Minibinder substitutions against a glycerol-3-phosphate responsive antiterminator

The target was the glycerol-3-phosphate responsive antiterminator from Tissierellia.

Target sequence: MNSFFDKISTNPIIASINSLEKLDIALTSPCEIIFLMTGNIFNLKEISSKVALANKSLYIYIDLIDGFSKDTWGLEYIIKNIQLDGIITSKENLVKLSKDMGVFTIFRMFIPDSKALKQGLDFIKTNHPHGIEILPAPMTKVIQKISNEIQIPIIASGLVMDLIDVNNILDAGALAISTSNENLWYLNFTTKE

Starting binder sequence: GALEEFLDAAEEAMEILAAGDDDGERFNKSFARLDSALYDYLDAINNSDLSEEEKEARRRALAAFLQGLKEWIVAVGEARANQ

Predicted starting complex, target first:
Amino acid sequence: MNSFFDKISTNPIIASINSLEKLDIALTSPCEIIFLMTGNIFNLKEISSKVALANKSLYIYIDLIDGFSKDTWGLEYIIKNIQLDGIITSKENLVKLSKDMGVFTIFRMFIPDSKALKQGLDFIKTNHPHGIEILPAPMTKVIQKISNEIQIPIIASGLVMDLIDVNNILDAGALAISTSNENLWYLNFTTKE
Amino acid sequence: GALEEFLDAAEEAMEILAAGDDDGERFNKSFARLDSALYDYLDAINNSDLSEEEKEARRRALAAFLQGLKEWIVAVGEARANQ
């Protein structure tokens, strides 16, 4: 059972952790979900335990976790030995592998142009990730186009500076926003209509 | 410092995007560098011993620069979409 949607309904801002010194700050914030964008074989269990103790959900960007092979062996080890709620990957083969293992899988893709968009849509329609994370977040036209073509949870990420950006991205059809901008971790979502 | 890293990261990302011949891992990595550098610079401003007025001026300048960068990225993306 994946609590992603329950937690997003509480707070659509996801704390993205690029530096471990920021983890404790994120864990005391209103964010319900942590996207871990760093880590290694030696500290991953400790990170996972901290997140679980704070009653937050953990999604791991496996492409950036050092010390594990990026294949069935490495994925199986992480999934079986690390308490996590899902994985994030930009690698098409890893999407398929993690889905075959029954793990909530977010496909992360950068969409700067229509070629990338077409390739991304084709992949989504064939491989059916559970959600997608798209970058850069402020490209609301891209978000709208994806939302109109396929029904998939969209997480927008990157270059999100303020509440105006947040509101525009959500209005475009993104379900959530992933950001390492600490100022956004403390936003009050009492204005949602 | 953090400002120099942010400006360097922005320049790198813009050069790679403008070239149009590397749509893979190189640009994705440069964008991740830029995103991290943006927030590191915001932190450096906020944690400095500058007056609040000086901090606000730096934050406003950063916001203006970033808005220009966002508009440039959108323009490049829309140009590619219309090909």

Nothing was measured experimentally; all structures and binding effects were computed predictions.

The first mutant, with lysine in place of Ala63 in the binder's third helix, was predicted to bind more strongly than the starting design. Alanine had rested against target Met161. Lysine kept that contact and reached target Asp162 and Asp165 to form salt bridges. These charge pairs probably outweighed the loss of a salt bridge between binder Arg80 and target Asp113. The mutant became the current lead.

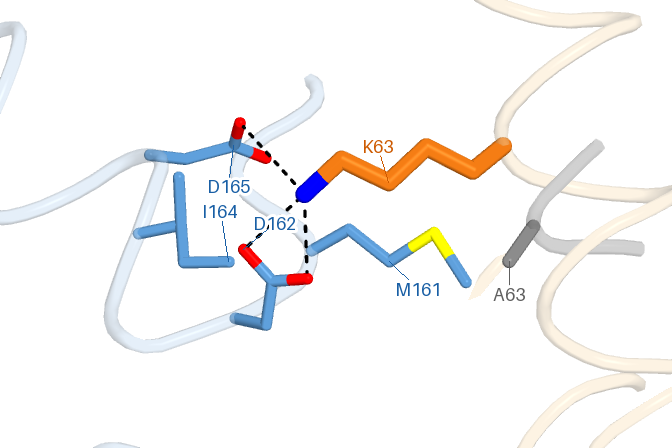
Lysine (orange) in place of binder Ala63 (gray), with target Met161, Asp162, Ile164 and Asp165 in blue. Only one of the repeated predictions is pictured each time, with dashes for its possible hydrogen bonds; the text goes by what most predictions agree on, which may be fewer bonds.

Judged against the current lead, valine in place of Lys70, also in the third helix, conferred improved predicted binding. Lysine had packed against target Pro138 and Met139, whereas valine only grazed those residues and Leu159. Elsewhere, binder Asp43 gained a hydrogen bond to target Asn183. Lighter packing did not explain the improvement, but removing a charge from nonpolar surroundings may have lowered the cost of shedding water. Val70 was carried forward.

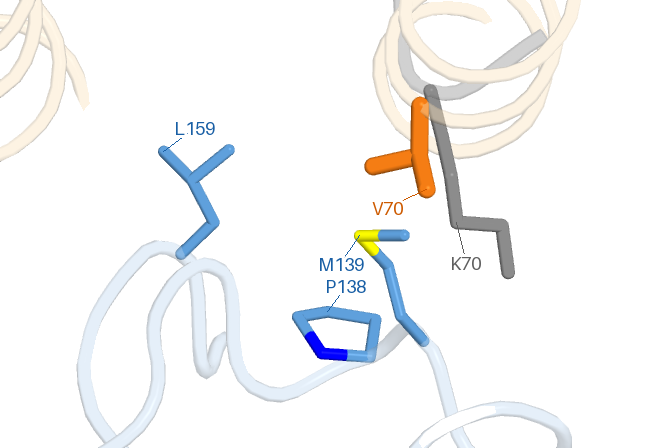
Valine in place of binder Lys70, with target Pro138, Met139 and Leu159.

Carrying leucine in place of Asp35 in its second helix, the binder formed a predicted interaction far weaker than that of the current lead. Aspartate had hydrogen bonded to target Ser180 and to the backbone of target Leu159. The mutant could not be placed reliably on the target, so its contacts were unknown. A leucine side chain cannot make hydrogen bonds, which suggested that a polar anchor had been removed. Asp35 stayed.

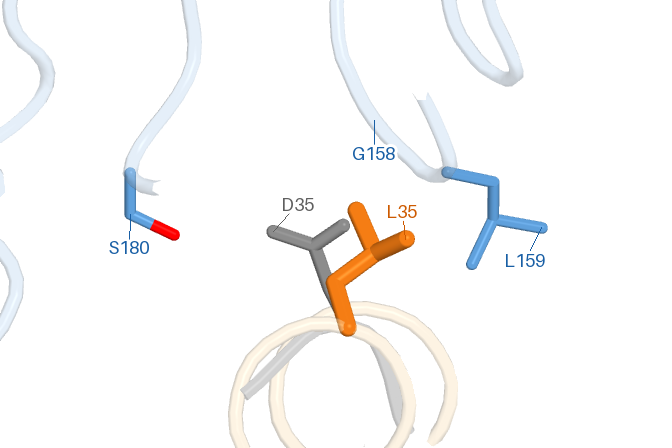
Leucine in place of binder Asp35, laid onto the earlier design's pose, with target Gly158, Leu159 and Ser180.

The mutant with leucine in place of Phe27, in the second helix, roughly kept its predicted affinity. Like phenylalanine, leucine lay against target Phe110, so that contact did not seem to require a second aromatic ring. Nearby, binder Phe31 gained contact with target Phe110 and lost it with Gly158. The current lead was unchanged.

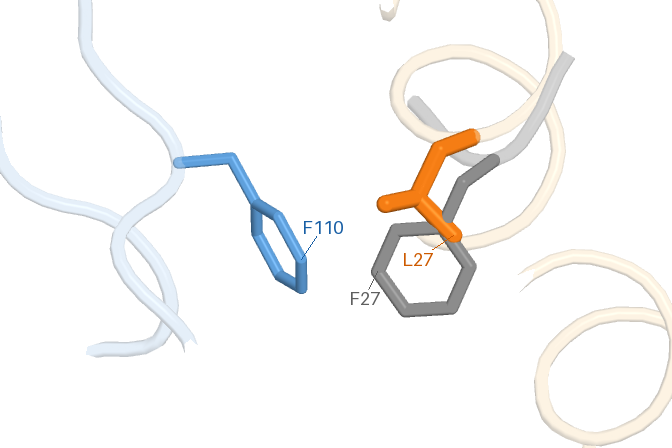
Leucine in place of binder Phe27, with target Phe110.

Methionine in place of Phe27 left computed affinity about where it was. Its flexible, nonpolar side chain also met target Phe110. As in the leucine mutant, binder Glu78 picked up a hydrogen bond to target Ser114, with no evident net benefit. The substitution was not kept.

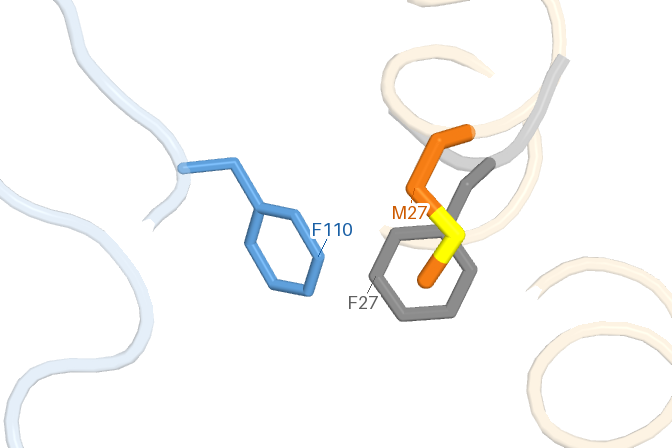
Methionine in place of binder Phe27, with target Phe110.

The substitution of isoleucine in place of Phe27 was essentially neutral for predicted affinity. Contact with target Phe110 persisted, binder Phe31 again traded target Gly158 for Phe110, and binder Asp43 lost its hydrogen bond to target Asn183. Position 27 thus appeared to accept sizeable hydrophobic side chains, whether aromatic, linear or branched. Phe27 remained.

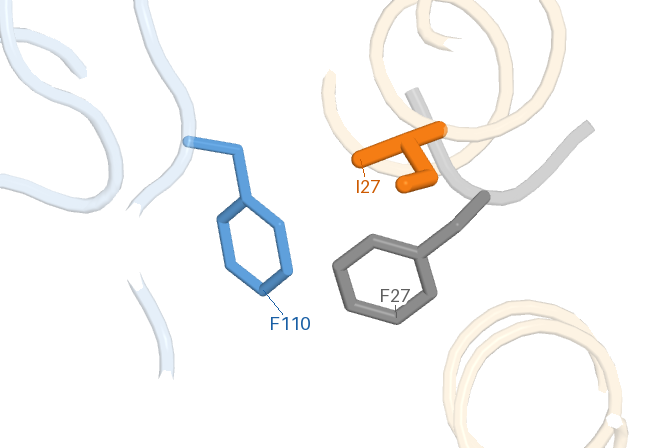
Isoleucine in place of binder Phe27, with target Phe110.

Binding was next assessed for glutamine in place of Tyr39 in the second helix; the mutant was predicted to bind about as strongly as the current lead. Tyrosine had hydrogen bonded to the target backbone at Leu159 and Val160 while leaning on Val160, Ser180 and Asn181. Glutamine kept the Val160 bond and both touched and hydrogen bonded to Asn181, perhaps compensating for the missing ring. The bond from binder Asp43 to target Asn183 was lost. Tyr39 was retained.

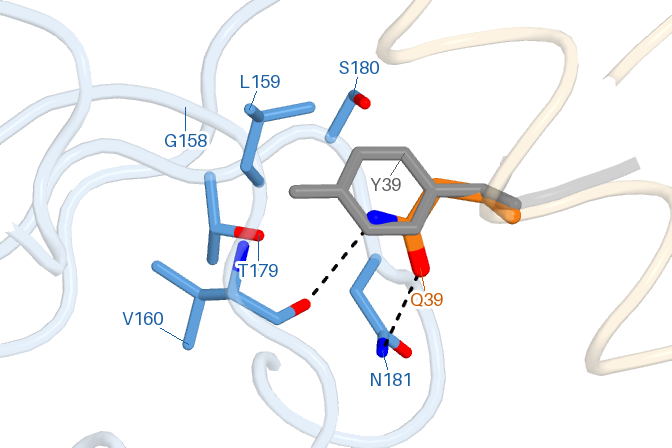
Glutamine in place of binder Tyr39, with target Gly158, Leu159, Val160, Thr179, Ser180 and Asn181.

Compared with the current lead, tryptophan in place of Phe31 in the second helix gave improved modelled binding. Phenylalanine had sat against target Leu135, Pro136, Gly158 and Leu159. The larger ring gave up Gly158 but reached Phe110, and binder Leu17 came into contact with target Pro112. Binder Asp35 gained a hydrogen bond to target Asn18, while target Leu159 lost its packing with binder Leu34 and its backbone bonds to binder Asp35 and Tyr39. Broader hydrophobic coverage may have outweighed those losses. Trp31 was carried forward.

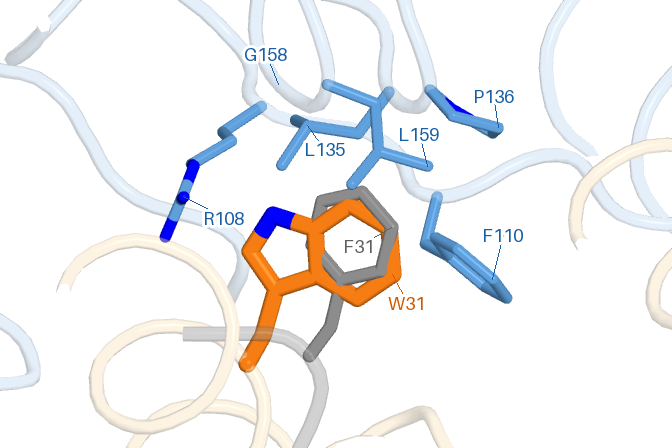
Tryptophan in place of binder Phe31, with target Arg108, Phe110, Leu135, Pro136, Gly158 and Leu159.

With arginine in place of Lys29 in its second helix, the binder formed an interaction computed to be stronger than that of the current lead. Both side chains touched target Leu64, but arginine added a salt bridge to target Asp66. Since the charge was unchanged, its longer reach and broad guanidinium group were the likely advantage. Arg29 joined the current lead.

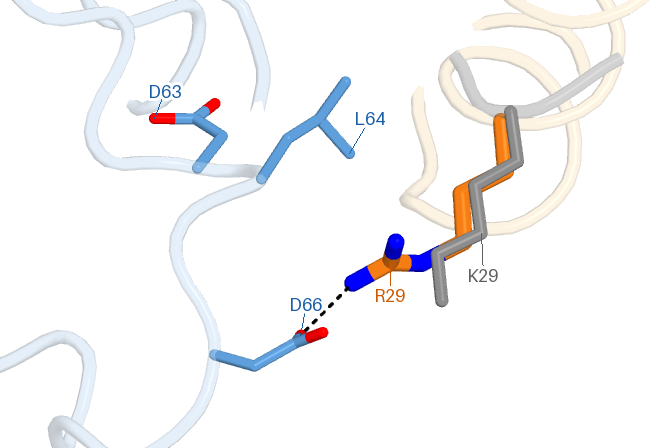
Arginine in place of binder Lys29, with target Asp63, Leu64 and Asp66.

The mutant with tryptophan in place of Ala13, in the first helix, gained predicted affinity. Alanine had made no consistent contact with the target, whereas tryptophan extended to target Phe110, plausibly burying more of that aromatic surface. Binder Trp31 meanwhile lost contact with target Phe110 and Pro136 and gained Gly158, and binder Leu17 parted from target Pro112. Trp13 was kept.

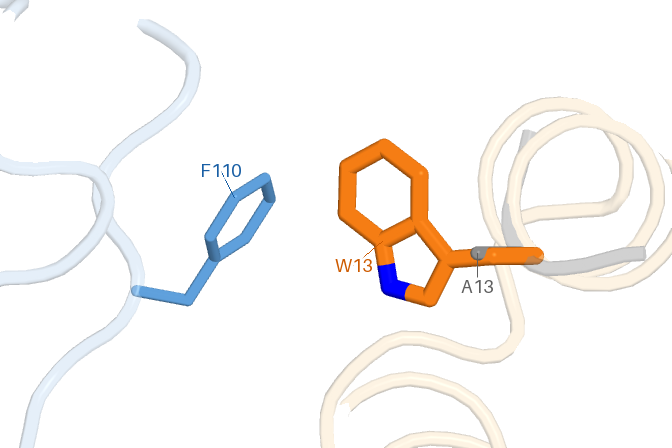
Tryptophan in place of binder Ala13, with target Phe110.

Phenylalanine in place of Trp31, a return to the starting residue, improved computed affinity over the current lead. The smaller ring kept target Leu135, Gly158 and Leu159 and recovered Pro136. Binder Asp22 now touched target Phe110, binder Asn28 met target Tyr61 and Leu64, and binder Asp43 no longer sat near the like charge of target Glu182. The preferred ring at position 31 therefore seemed to depend on the rest of the binder: once Trp13 covered target Phe110, the extra bulk of Trp31 may have lost its value. Phe31 went forward.

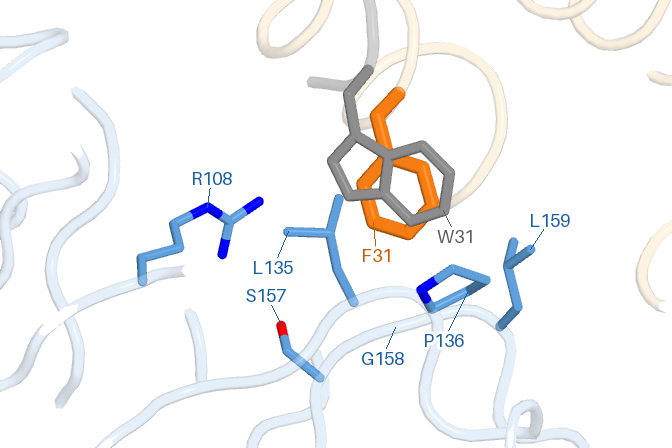
Phenylalanine in place of binder Trp31, with target Arg108, Leu135, Pro136, Ser157, Gly158 and Leu159.

The substitution of glutamine in place of Glu78, in the third helix, was about neutral with respect to predicted affinity. Glutamate had only brushed target Asp113, and glutamine had no lasting target contact. Binder Ala81 also lost touch with Asp113. The charge at this peripheral position appeared to matter little, and Glu78 stayed.

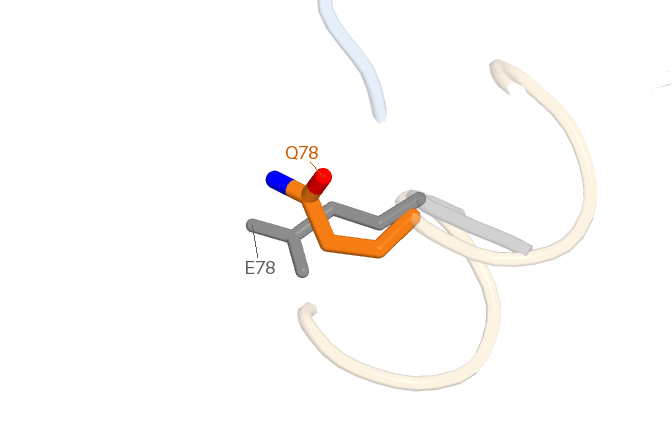
Glutamine in place of binder Glu78, with no target residue close enough to be drawn.

When lysine in place of Gly77 in the third helix was assessed, the mutant was predicted to bind less strongly than the current lead. Glycine had made only slight contact with target Pro112 and Asp113. Lysine pressed against both but formed no salt bridge. Binder Asn28 lost a hydrogen bond to target Arg108, and binder Val70 lost its packing against target Pro138, suggesting that the added bulk had nudged the binder out of position. Gly77 was retained.

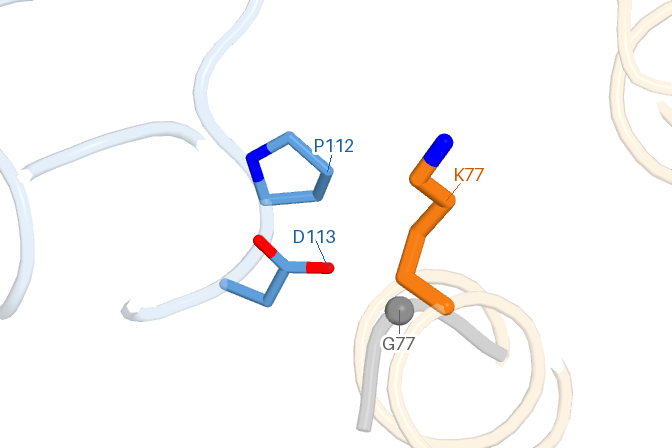
Lysine in place of binder Gly77, with target Pro112 and Asp113.

Judged against the current lead, phenylalanine in place of Tyr39 conferred no clear change in modelled binding. Without the hydroxyl, the hydrogen bonds to the target backbone at Leu159 and Val160 disappeared, and the ring lay against target Asn181, Glu182 and Asn183. Binder Asp43 lost its bond to Asn183. In possible compensation, binder Arg29 hydrogen bonded to the backbone of target Leu64, the backbone of binder Ala32 bonded to target Asn18, and binder Phe31 reached target Ser157. The current lead kept Tyr39.

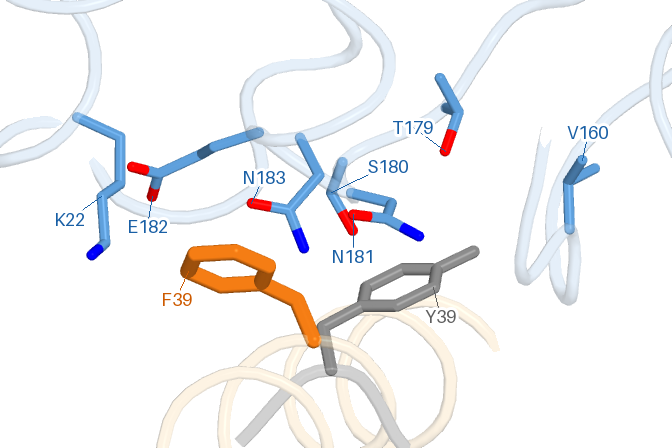
Phenylalanine in place of binder Tyr39, with target Lys22, Val160, Thr179, Ser180, Asn181, Glu182 and Asn183.

Carrying methionine in place of Leu42 in its second helix, the binder formed a predicted interaction that roughly matched that of the current lead. Either side chain rested on target Met161, consistent with an even exchange of similarly sized hydrophobic groups. The hydrogen bond between binder Asp43 and target Asn183 was again lost without apparent cost. Leu42 remained.

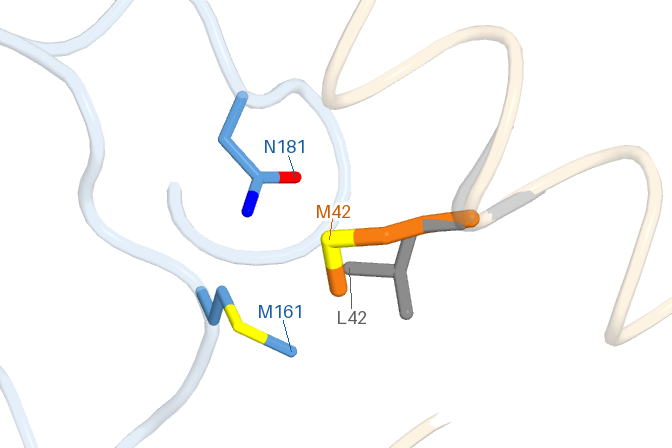
Methionine in place of binder Leu42, with target Met161 and Asn181.

The best design overall was the mutant in which Phe31 had been restored. It differed from the start by Trp13, Arg29, Lys63 and Val70, had a confidently modelled interface, and was predicted to bind far more strongly than the starting design.

Final binder sequence: GALEEFLDAAEEWMEILAAGDDDGERFNRSFARLDSALYDYLDAINNSDLSEEEKEARRRALKAFLQGLVEWIVAVGEARANQ

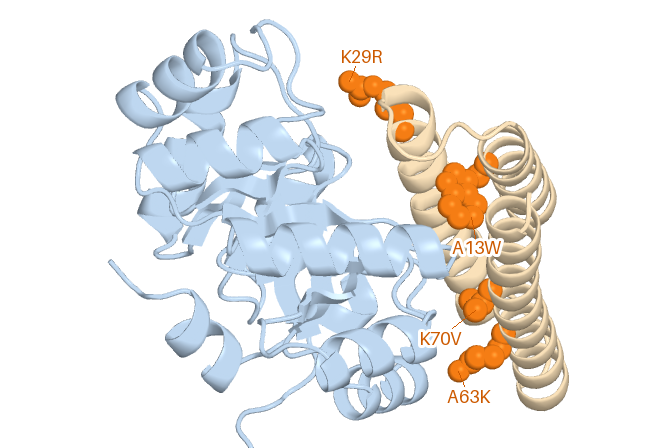
The whole final complex, with the target in pale blue, the binder in pale orange and the side chains that differ from the start as orange spheres.

Overall, the predictions favored a binder that covered the target's hydrophobic surface with nonpolar side chains. Binder Trp13, Leu17, Phe27 and Ile73 gathered around target Phe110, and binder Phe31 lay against target Leu135, Pro136, Gly158 and Leu159. Binder leucines 34, 38, 42, 62 and 66 between them covered target Leu159 and Met161. Tryptophan was preferred to alanine at position 13, and with it present, phenylalanine was preferred to tryptophan at 31. Beside target Pro138 and Met139, valine at position 70 was favored over lysine.

Among polar contacts, the predictions favored binder Asp35 bonded to target Ser180 and the Leu159 backbone, along with long positive side chains able to reach acidic partners: Arg29 for target Asp66, and Lys63 for target Asp162 and Asp165. Binder positions 27 and 42 tolerated the other hydrophobic residues tried, 39 accepted glutamine or phenylalanine, and 78 accepted glutamine. The changes to avoid were a long side chain such as lysine in place of Gly77 and, above all, a nonpolar one such as leucine in place of Asp35.